Interviewer: What surface does this nanobody cover on its target, immunity protein 22 of a Bacillales polymorphic toxin system?

The target sequence is: MAIYYFLFEAIPHEDNPERKEYSGAFVNCWVNSSDVNFALKSATSYVNDQGWEIIDVDEQNIVNRERYEEDDELEESLDCFDQAVNLGISAIFYTWPYDD

The starting nanobody is: EVQLAESGGGLVEPGGSLRLSCAASGRTISSLPLGWGRQAPGKQRELVATIFPNGVTYYVDSVKGRFTISRDNAKNTVYLQMNSLKPEDTAVYYCNAFLGISPGTYDLSWGQGTQVTVSS

The two are predicted to dock like this:
């Protein structure tokens, strides 16, 4: 078991209420998994359950807790890492609107 | 409140370089993703580059290998080094930051823009 980190690009599902305001998101996702393929499948299901469709994977790697420790600027990432360790998965959504 | 102020735009010949700067004021932004977008005449605004707090970067395909994003947390500043500029890079470039609206959810906030023109 390892913690996988993904950087996704995602769009809201047609029936997602946020589709009216947001055209896309970056999703930072941490997954506890036995391999990258299972990790990606689990992350995809999780993001879909939130109402978002993944359209691209911009980054993937195995991460450890030391990457985030002792840096106050990474406290949220550390919390997400620990959530993935304890609960299997976590994510942070960074959304943007349609063009003005 | 946060304010984003872009600088470093201008007129440059094809193949040239520019370095854009974006200074933030009103709050520390070191724990937030920072980046750049651009809007060419008659086109929708697009994300160009983003740097996340963990150091991971995103670049739109059309600028990969030519543009480099970096941040200086001590100065609350993000930079875009633009090399090998092409006429199709002509646009208003906007600094951006993702600002928290709830735990684990952030919305994009834009600066006012700086013009970059690549023309012979």
């Amino acid at each position: 078991m390892a913690i996988y980190y993904f950087l996704f690009e995602a769009i809201p599902h047609e029936d997602n209420p946020e589709r009216k305001e947001y055209s896309g998101a970056f999703v930072n996702c941490w997954v506890n998994s036995s391999d990258v393929n299972f990790a990606l499948k689990s992350a995809t299901s999780y993001v879909n359950d939130q109402g978002w469709e993944i359209i691209d994977v911009d980054e993937q790697n195995i991460v450890n807790r030391e990457r985030y420790e002792e840096d106050d600027e990474l406290e949220e990432s550390l919390d997400c890492f620990d959530q993935a360790v304890n609960l299997g998965i976590s994510a942070i959504f960074y959304t943007w609107p349609y063009d003005d | 409140e946060v304010q984003l102020a872009e600088s470093g735009g201008g007129l440059v010949e094809p193949g040239g370089s520019l370095r854009l700067s974006c200074a933030a004021s009103g709050r520390t932004i070191s724990s937030l993703p920072l980046g750049w977008g651009r809007q060419a005449p008659g086109k929708q605004r697009e994300l160009v580059a983003t740097i996340f707090p963990n150091g991971v970067t995103y670049y739109v395909d059309s600028v990969k290998g030519r543009f480099t994003i970096s941040r200086d947390n001590a100065k609350n500043t993000v930079y875009l080094q633009m090399n090998s500029l092409k006429p199709e890079d002509t646009a208003v470039y906007y600094c951006n930051a993702f600002l928290g609206i709830s735990p684990g959810t952030y919305d994009l906030s834009w600066g006012q823009g700086t013009q970059v023109t690549v023309s012979s």

Designer: It covers a patch of strands rich in aromatics, including the target's F26, Y94 and W96, bordered by acidic residues. The binder's CDR3 pairs backbone to backbone with the target strand carrying F93 and T95. Numbering is sequential along each chain, rather than by an antibody scheme. All structures and binding effects here are computed predictions, not experimental measurements.

Interviewer: The first candidate combines Y58W in CDR2 with D107E in CDR3. What happens?

Designer: The predicted effect is strongly positive, and this becomes the running best. Like the tyrosine, W58 lies against the target's E9, F26 and D58, but it adds a hydrogen bond to E9, whose carboxylate suits an indole NH. E107 keeps the hydrogen bond to target Y22 and loses the one to T95. The backbone of binder N54 also gains a hydrogen bond to target R67. Since the mutations come together, neither can take the credit alone.

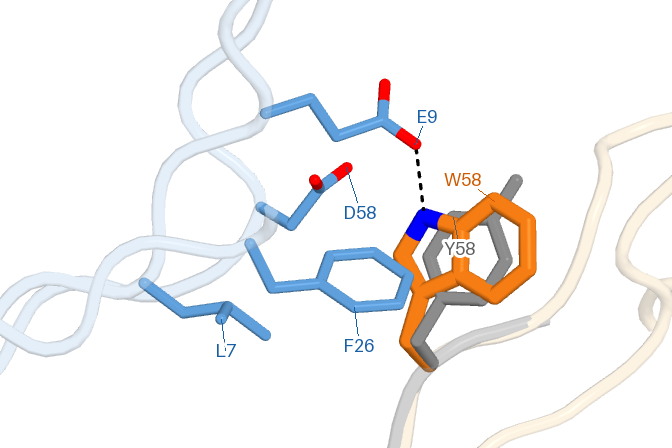
Y58W beside target L7, E9, F26 and D58, with the old side chain gray, the new one orange and target residues blue. The close-ups each come from a single predicted structure, whose polar contacts are dashed; some don't hold up in repeat predictions, and the text doesn't count them.

Interviewer: What about S31M in CDR1?

Designer: It is expected to hurt badly, so serine stays. The serine rests against target E73, whereas the methionine candidate cannot be placed reliably on the target. A long, greasy side chain may fit poorly beside this acidic loop.

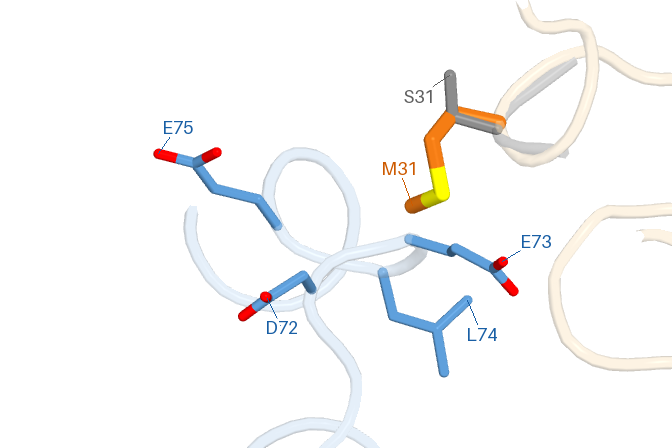
S31M laid onto the earlier design's pose, near target D72, E73, L74 and E75.

Interviewer: How does P53G in CDR2 fare?

Designer: It is computed to be neutral and is not kept. Proline only grazes the target's E73 and L74, and glycine grazes just L74. The neighboring binder F52 loses contact with target N28, apparently at little cost.

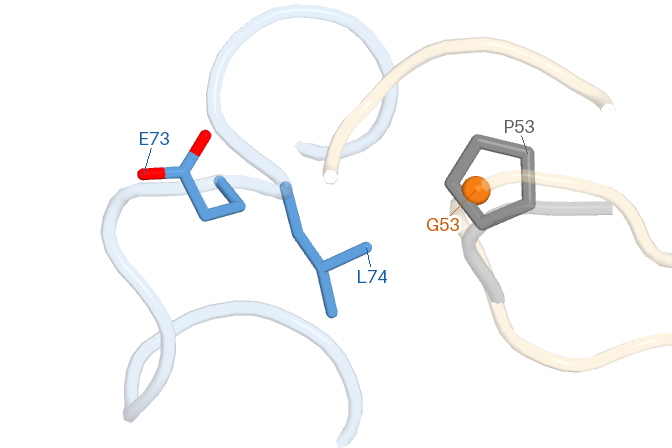
P53G near target E73 and L74.

Interviewer: And G104E in CDR3?

Designer: That is predicted to destabilize the complex greatly, and it is dropped. Both residues make the same backbone hydrogen bond with target F93, so the contacts do not explain the loss. One possibility is repulsion between the new carboxylate and the target's nearby E76.

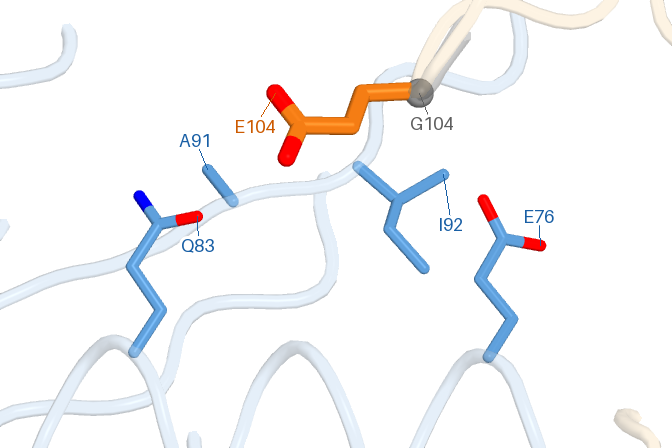
G104E with target E76, Q83, A91 and I92.

Interviewer: What does G104R do at the same position?

Designer: It is computed to be favorable and joins the running best. Arginine retains the backbone pairing with target F93, lies against E76, C80 and I92, and adds a hydrogen bond to Q83 and a backbone hydrogen bond to E76. It thus reaches from the target's strand to its helix. Given the glutamate result, I infer that there is room for a long side chain, provided its charge suits the acidic surroundings.

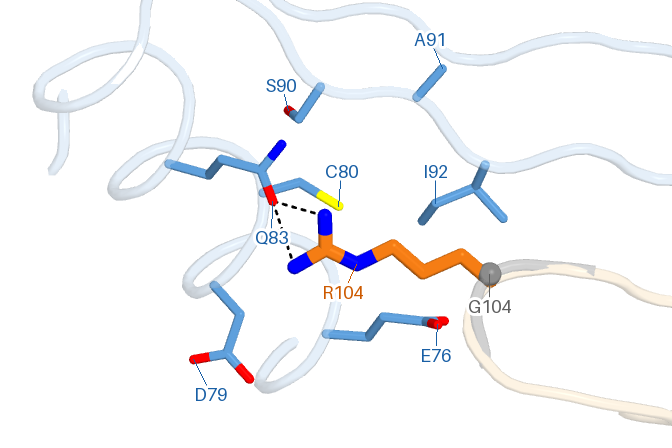
G104R among target E76, D79, C80, Q83 and I92.

Interviewer: How about T50S in CDR2?

Designer: The prediction hardly moves, so threonine remains. Removing its methyl group leaves only a faint contact with target F26, while binder F98 picks up a contact with target T95. That methyl seems dispensable.

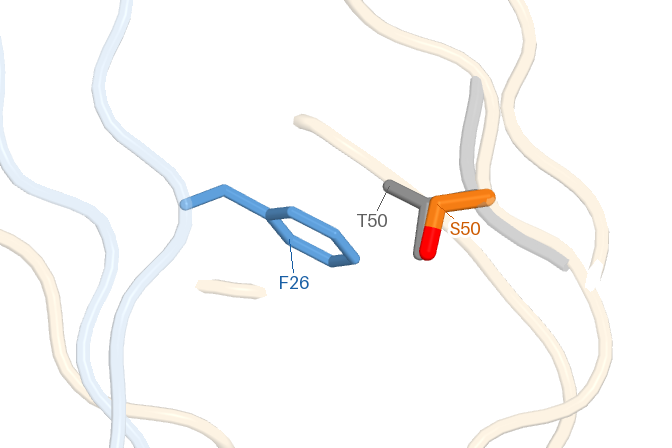
T50S beside target F26.

Interviewer: What comes of N54D, also in CDR2?

Designer: It is predicted to stabilize the complex and is carried forward. Asparagine merely brushes the target's Y5, R67, Y68 and L74. Aspartate, nearly the same shape, forms a salt bridge with R67 and settles against L74. The charge probably accounts for the gain: although the target is acidic overall, this spot offers a positive partner.

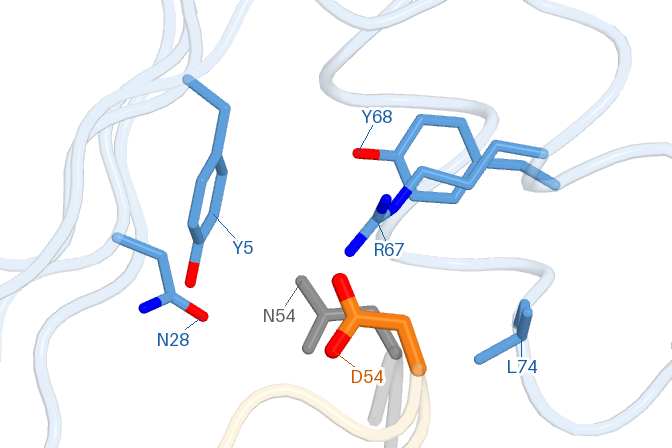
N54D with target Y5, N28, R67, Y68 and L74.

Interviewer: Suppose S31N in CDR1 is paired with L108I in CDR3?

Designer: Together they have no appreciable predicted effect, and neither is adopted. Asparagine leans on target E73 as serine does. Isoleucine preserves leucine's backbone hydrogen bond with target T95 and its contact with W96.

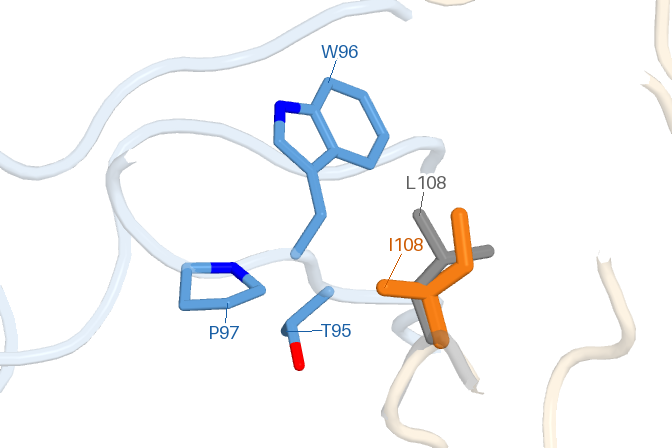
L108I, from the paired candidate, beside target T95, W96 and P97.

Interviewer: And L108I by itself?

Designer: Again the computed result is level with the running best, so leucine stays. The contacts with target T95 and W96 persist. Backbone pairing needs no particular side chain, and either hydrophobic isomer seems able to cover the tryptophan.

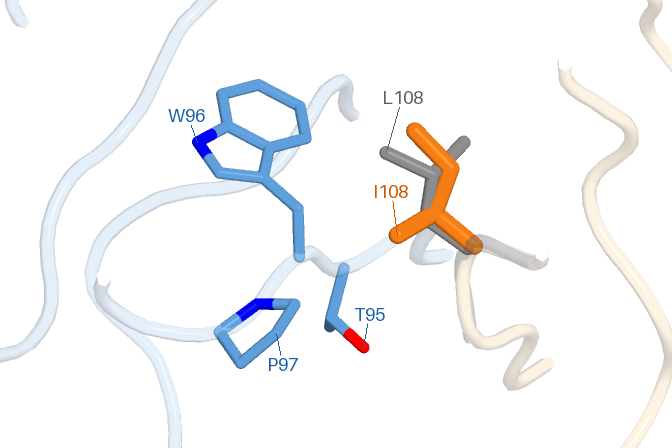
L108I alone, beside target T95, W96 and P97.

Interviewer: What happens with F52I in CDR2 plus Y106R in CDR3?

Designer: The predicted effect is strongly negative, and both are discarded. In the running best, F52 nestles among the target's L7, F26, N28 and Y94. Binder Y106 hydrogen bonds to target E76, lies against E76, I92 and Y94, and pairs with the backbone of F93 and T95. The candidate has no trustworthy bound arrangement, so its contacts are unknown. Losing these broad rings plausibly hollows out the interface, but the blame cannot be divided between them.

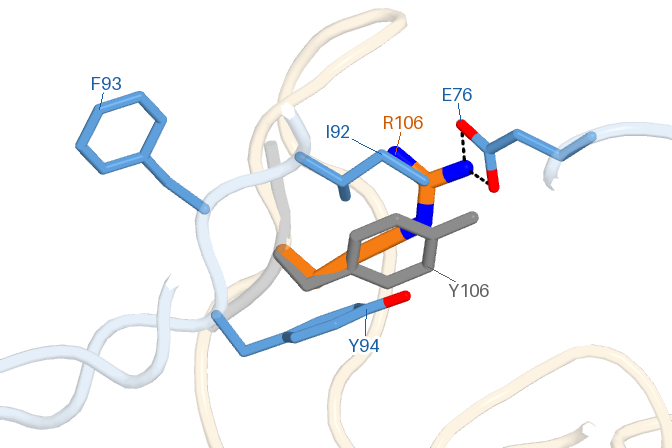
Y106R with target E76, I92, F93 and Y94.

Interviewer: How does F98V in CDR3 compare?

Designer: It is computed to be highly unfavorable, so phenylalanine is retained. Its ring meets the target's F26, Y94 and W96, while with valine the binder's placement becomes uncertain. A short, branched side chain probably cannot span that aromatic cluster.

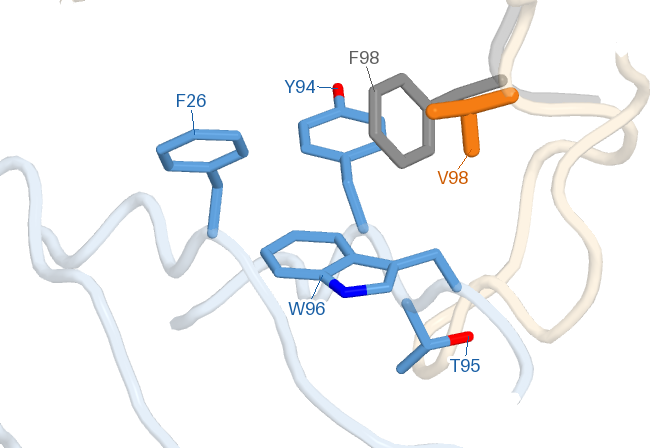
F98V with target F26, Y94, T95 and W96.

Interviewer: What about S30A in CDR1?

Designer: It is expected neither to help nor to hurt, and serine stays. Alanine still touches target E73 but cannot make serine's hydrogen bond to it. That bond seems to be worth little, perhaps because water can replace it.

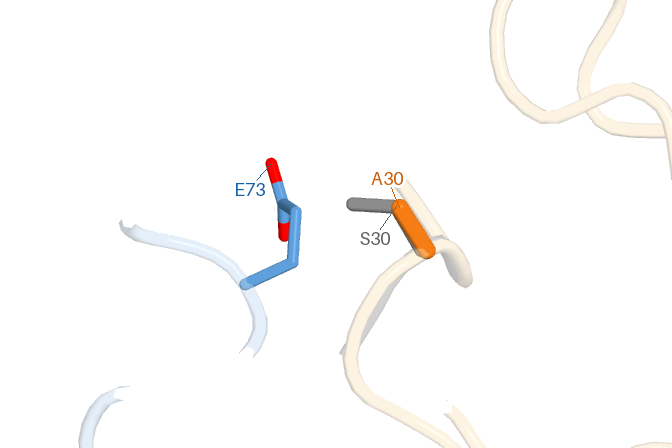
S30A beside target E73.

Interviewer: Another candidate combines W58N and F98M. How does it do?

Designer: The pair is predicted to destabilize the complex severely and is set aside. N58 keeps contact with target F26 and a hydrogen bond to target D58, which the tryptophan also makes in the running best. However, it loses the hydrogen bond to E9 and the packing against E9 and D58. M98 touches the same target aromatics as phenylalanine, while binder L47 loses contact with target F26. The lost contacts cast suspicion on position 58, but methionine may also be a poor substitute for a ring, and neither mutation is tested alone.

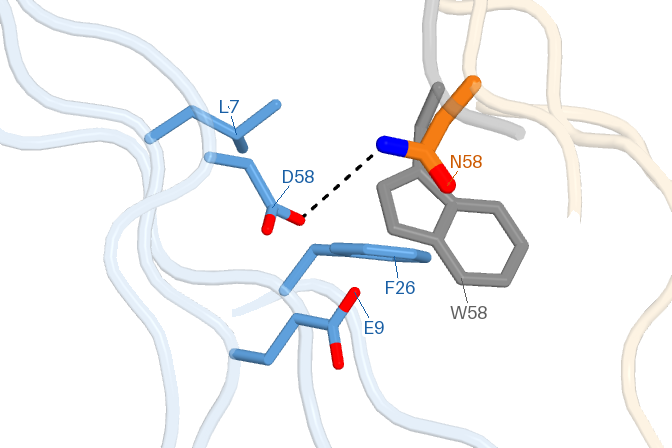
W58N with target L7, E9, F26 and D58.

Interviewer: And F98Y together with L108I?

Designer: The predicted effect is about nil, leaving the running best unchanged. Tyrosine keeps contact with target Y94 and W96 but not F26, and I108 behaves like leucine. Elsewhere, binder R45 loses its salt bridge with target D99, and binder R104 its backbone hydrogen bond to target E76. The contacts do not explain why those losses cost so little.

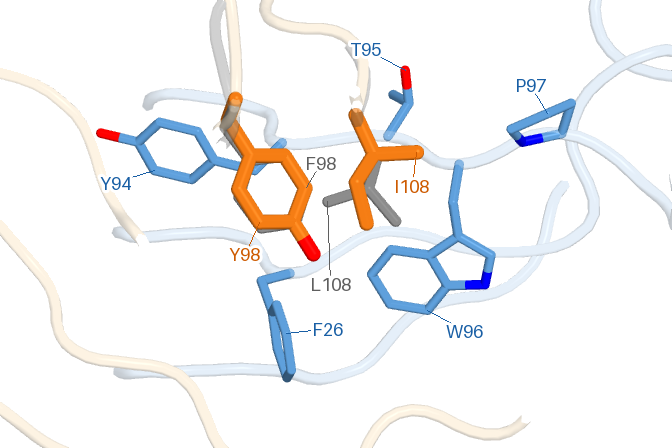
F98Y and L108I with target F26, Y94, T95, W96 and P97.

Interviewer: Back in CDR1, what does S31G do?

Designer: It makes little computed difference and is not taken up. Glycine gives up most of serine's contact with target E73, while the binder's own N73 gains a hydrogen bond to that glutamate. With serine, asparagine and glycine all tolerated, methionine's problem may be its length or greasiness rather than the missing hydroxyl.

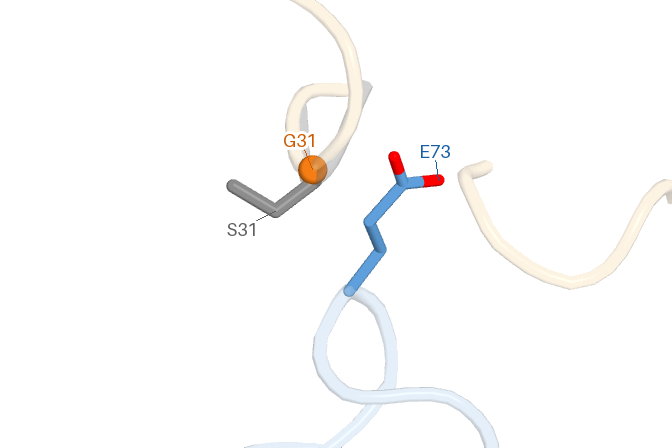
S31G beside target E73.

Interviewer: What about W58F in CDR2?

Designer: It is predicted to do about as well, and tryptophan stays. Phenylalanine covers the target's E9, F26 and D58 without the hydrogen bonds to either acid. This suggests that aromatic packing matters more here than those bonds, and it cautions against crediting the first candidate's gain to the E9 bond.

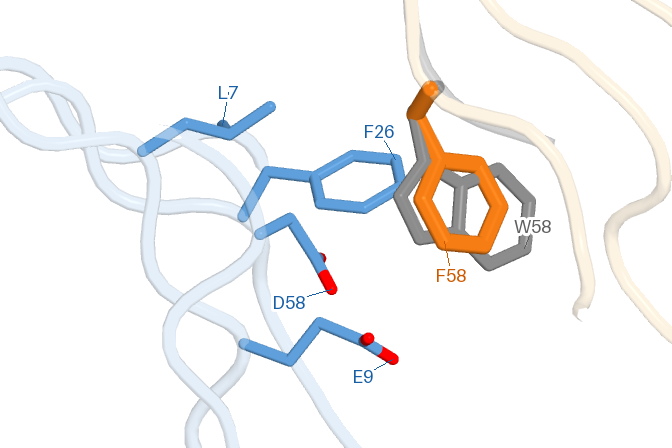
W58F with target L7, E9, F26 and D58.

Interviewer: Which design is best overall?

Designer: The one carrying N54D, Y58W, G104R and D107E. Together these are computed to be strongly favorable relative to the start, and the interface is modelled with confidence.

Its sequence is: EVQLAESGGGLVEPGGSLRLSCAASGRTISSLPLGWGRQAPGKQRELVATIFPDGVTWYVDSVKGRFTISRDNAKNTVYLQMNSLKPEDTAVYYCNAFLGISPRTYELSWGQGTQVTVSS

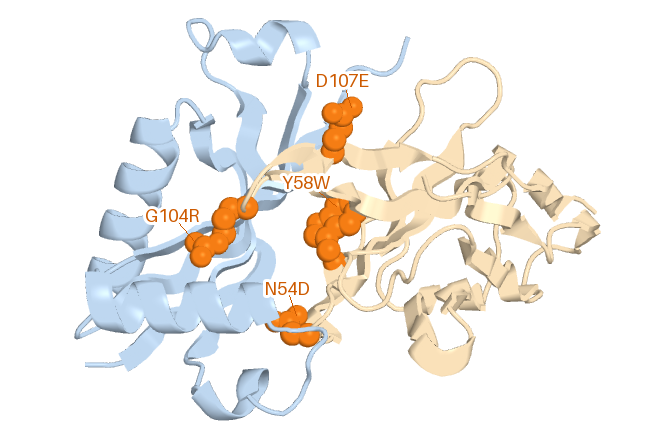
The whole final complex, with the target pale blue, the binder pale orange and the side chains that differ from the start as orange spheres.

Interviewer: So what does this target want from a binder?

Designer: The predictions favor an aromatic core, with binder F52, W58, F98 and Y106 spread over the surface around target F26, Y94 and W96. Position 58 also accepts phenylalanine, and 98 accepts tyrosine, at least alongside L108I. Binder positions 104, 106 and 108 supply backbone pairing with target F93 and T95, with leucine or isoleucine at 108 covering target W96.

Around that core, they favor locally matched charges: arginine at 104 beside the target's acidic helix, and aspartate at 54 facing target R67. Glutamate at 107 is carried along, though its own contribution is unresolved. Binder positions 30, 50 and 53 tolerate smaller residues without gain. What they advise against is glutamate at 104, methionine at 31, valine at 98, and combinations that replace the core's rings with nonaromatic side chains.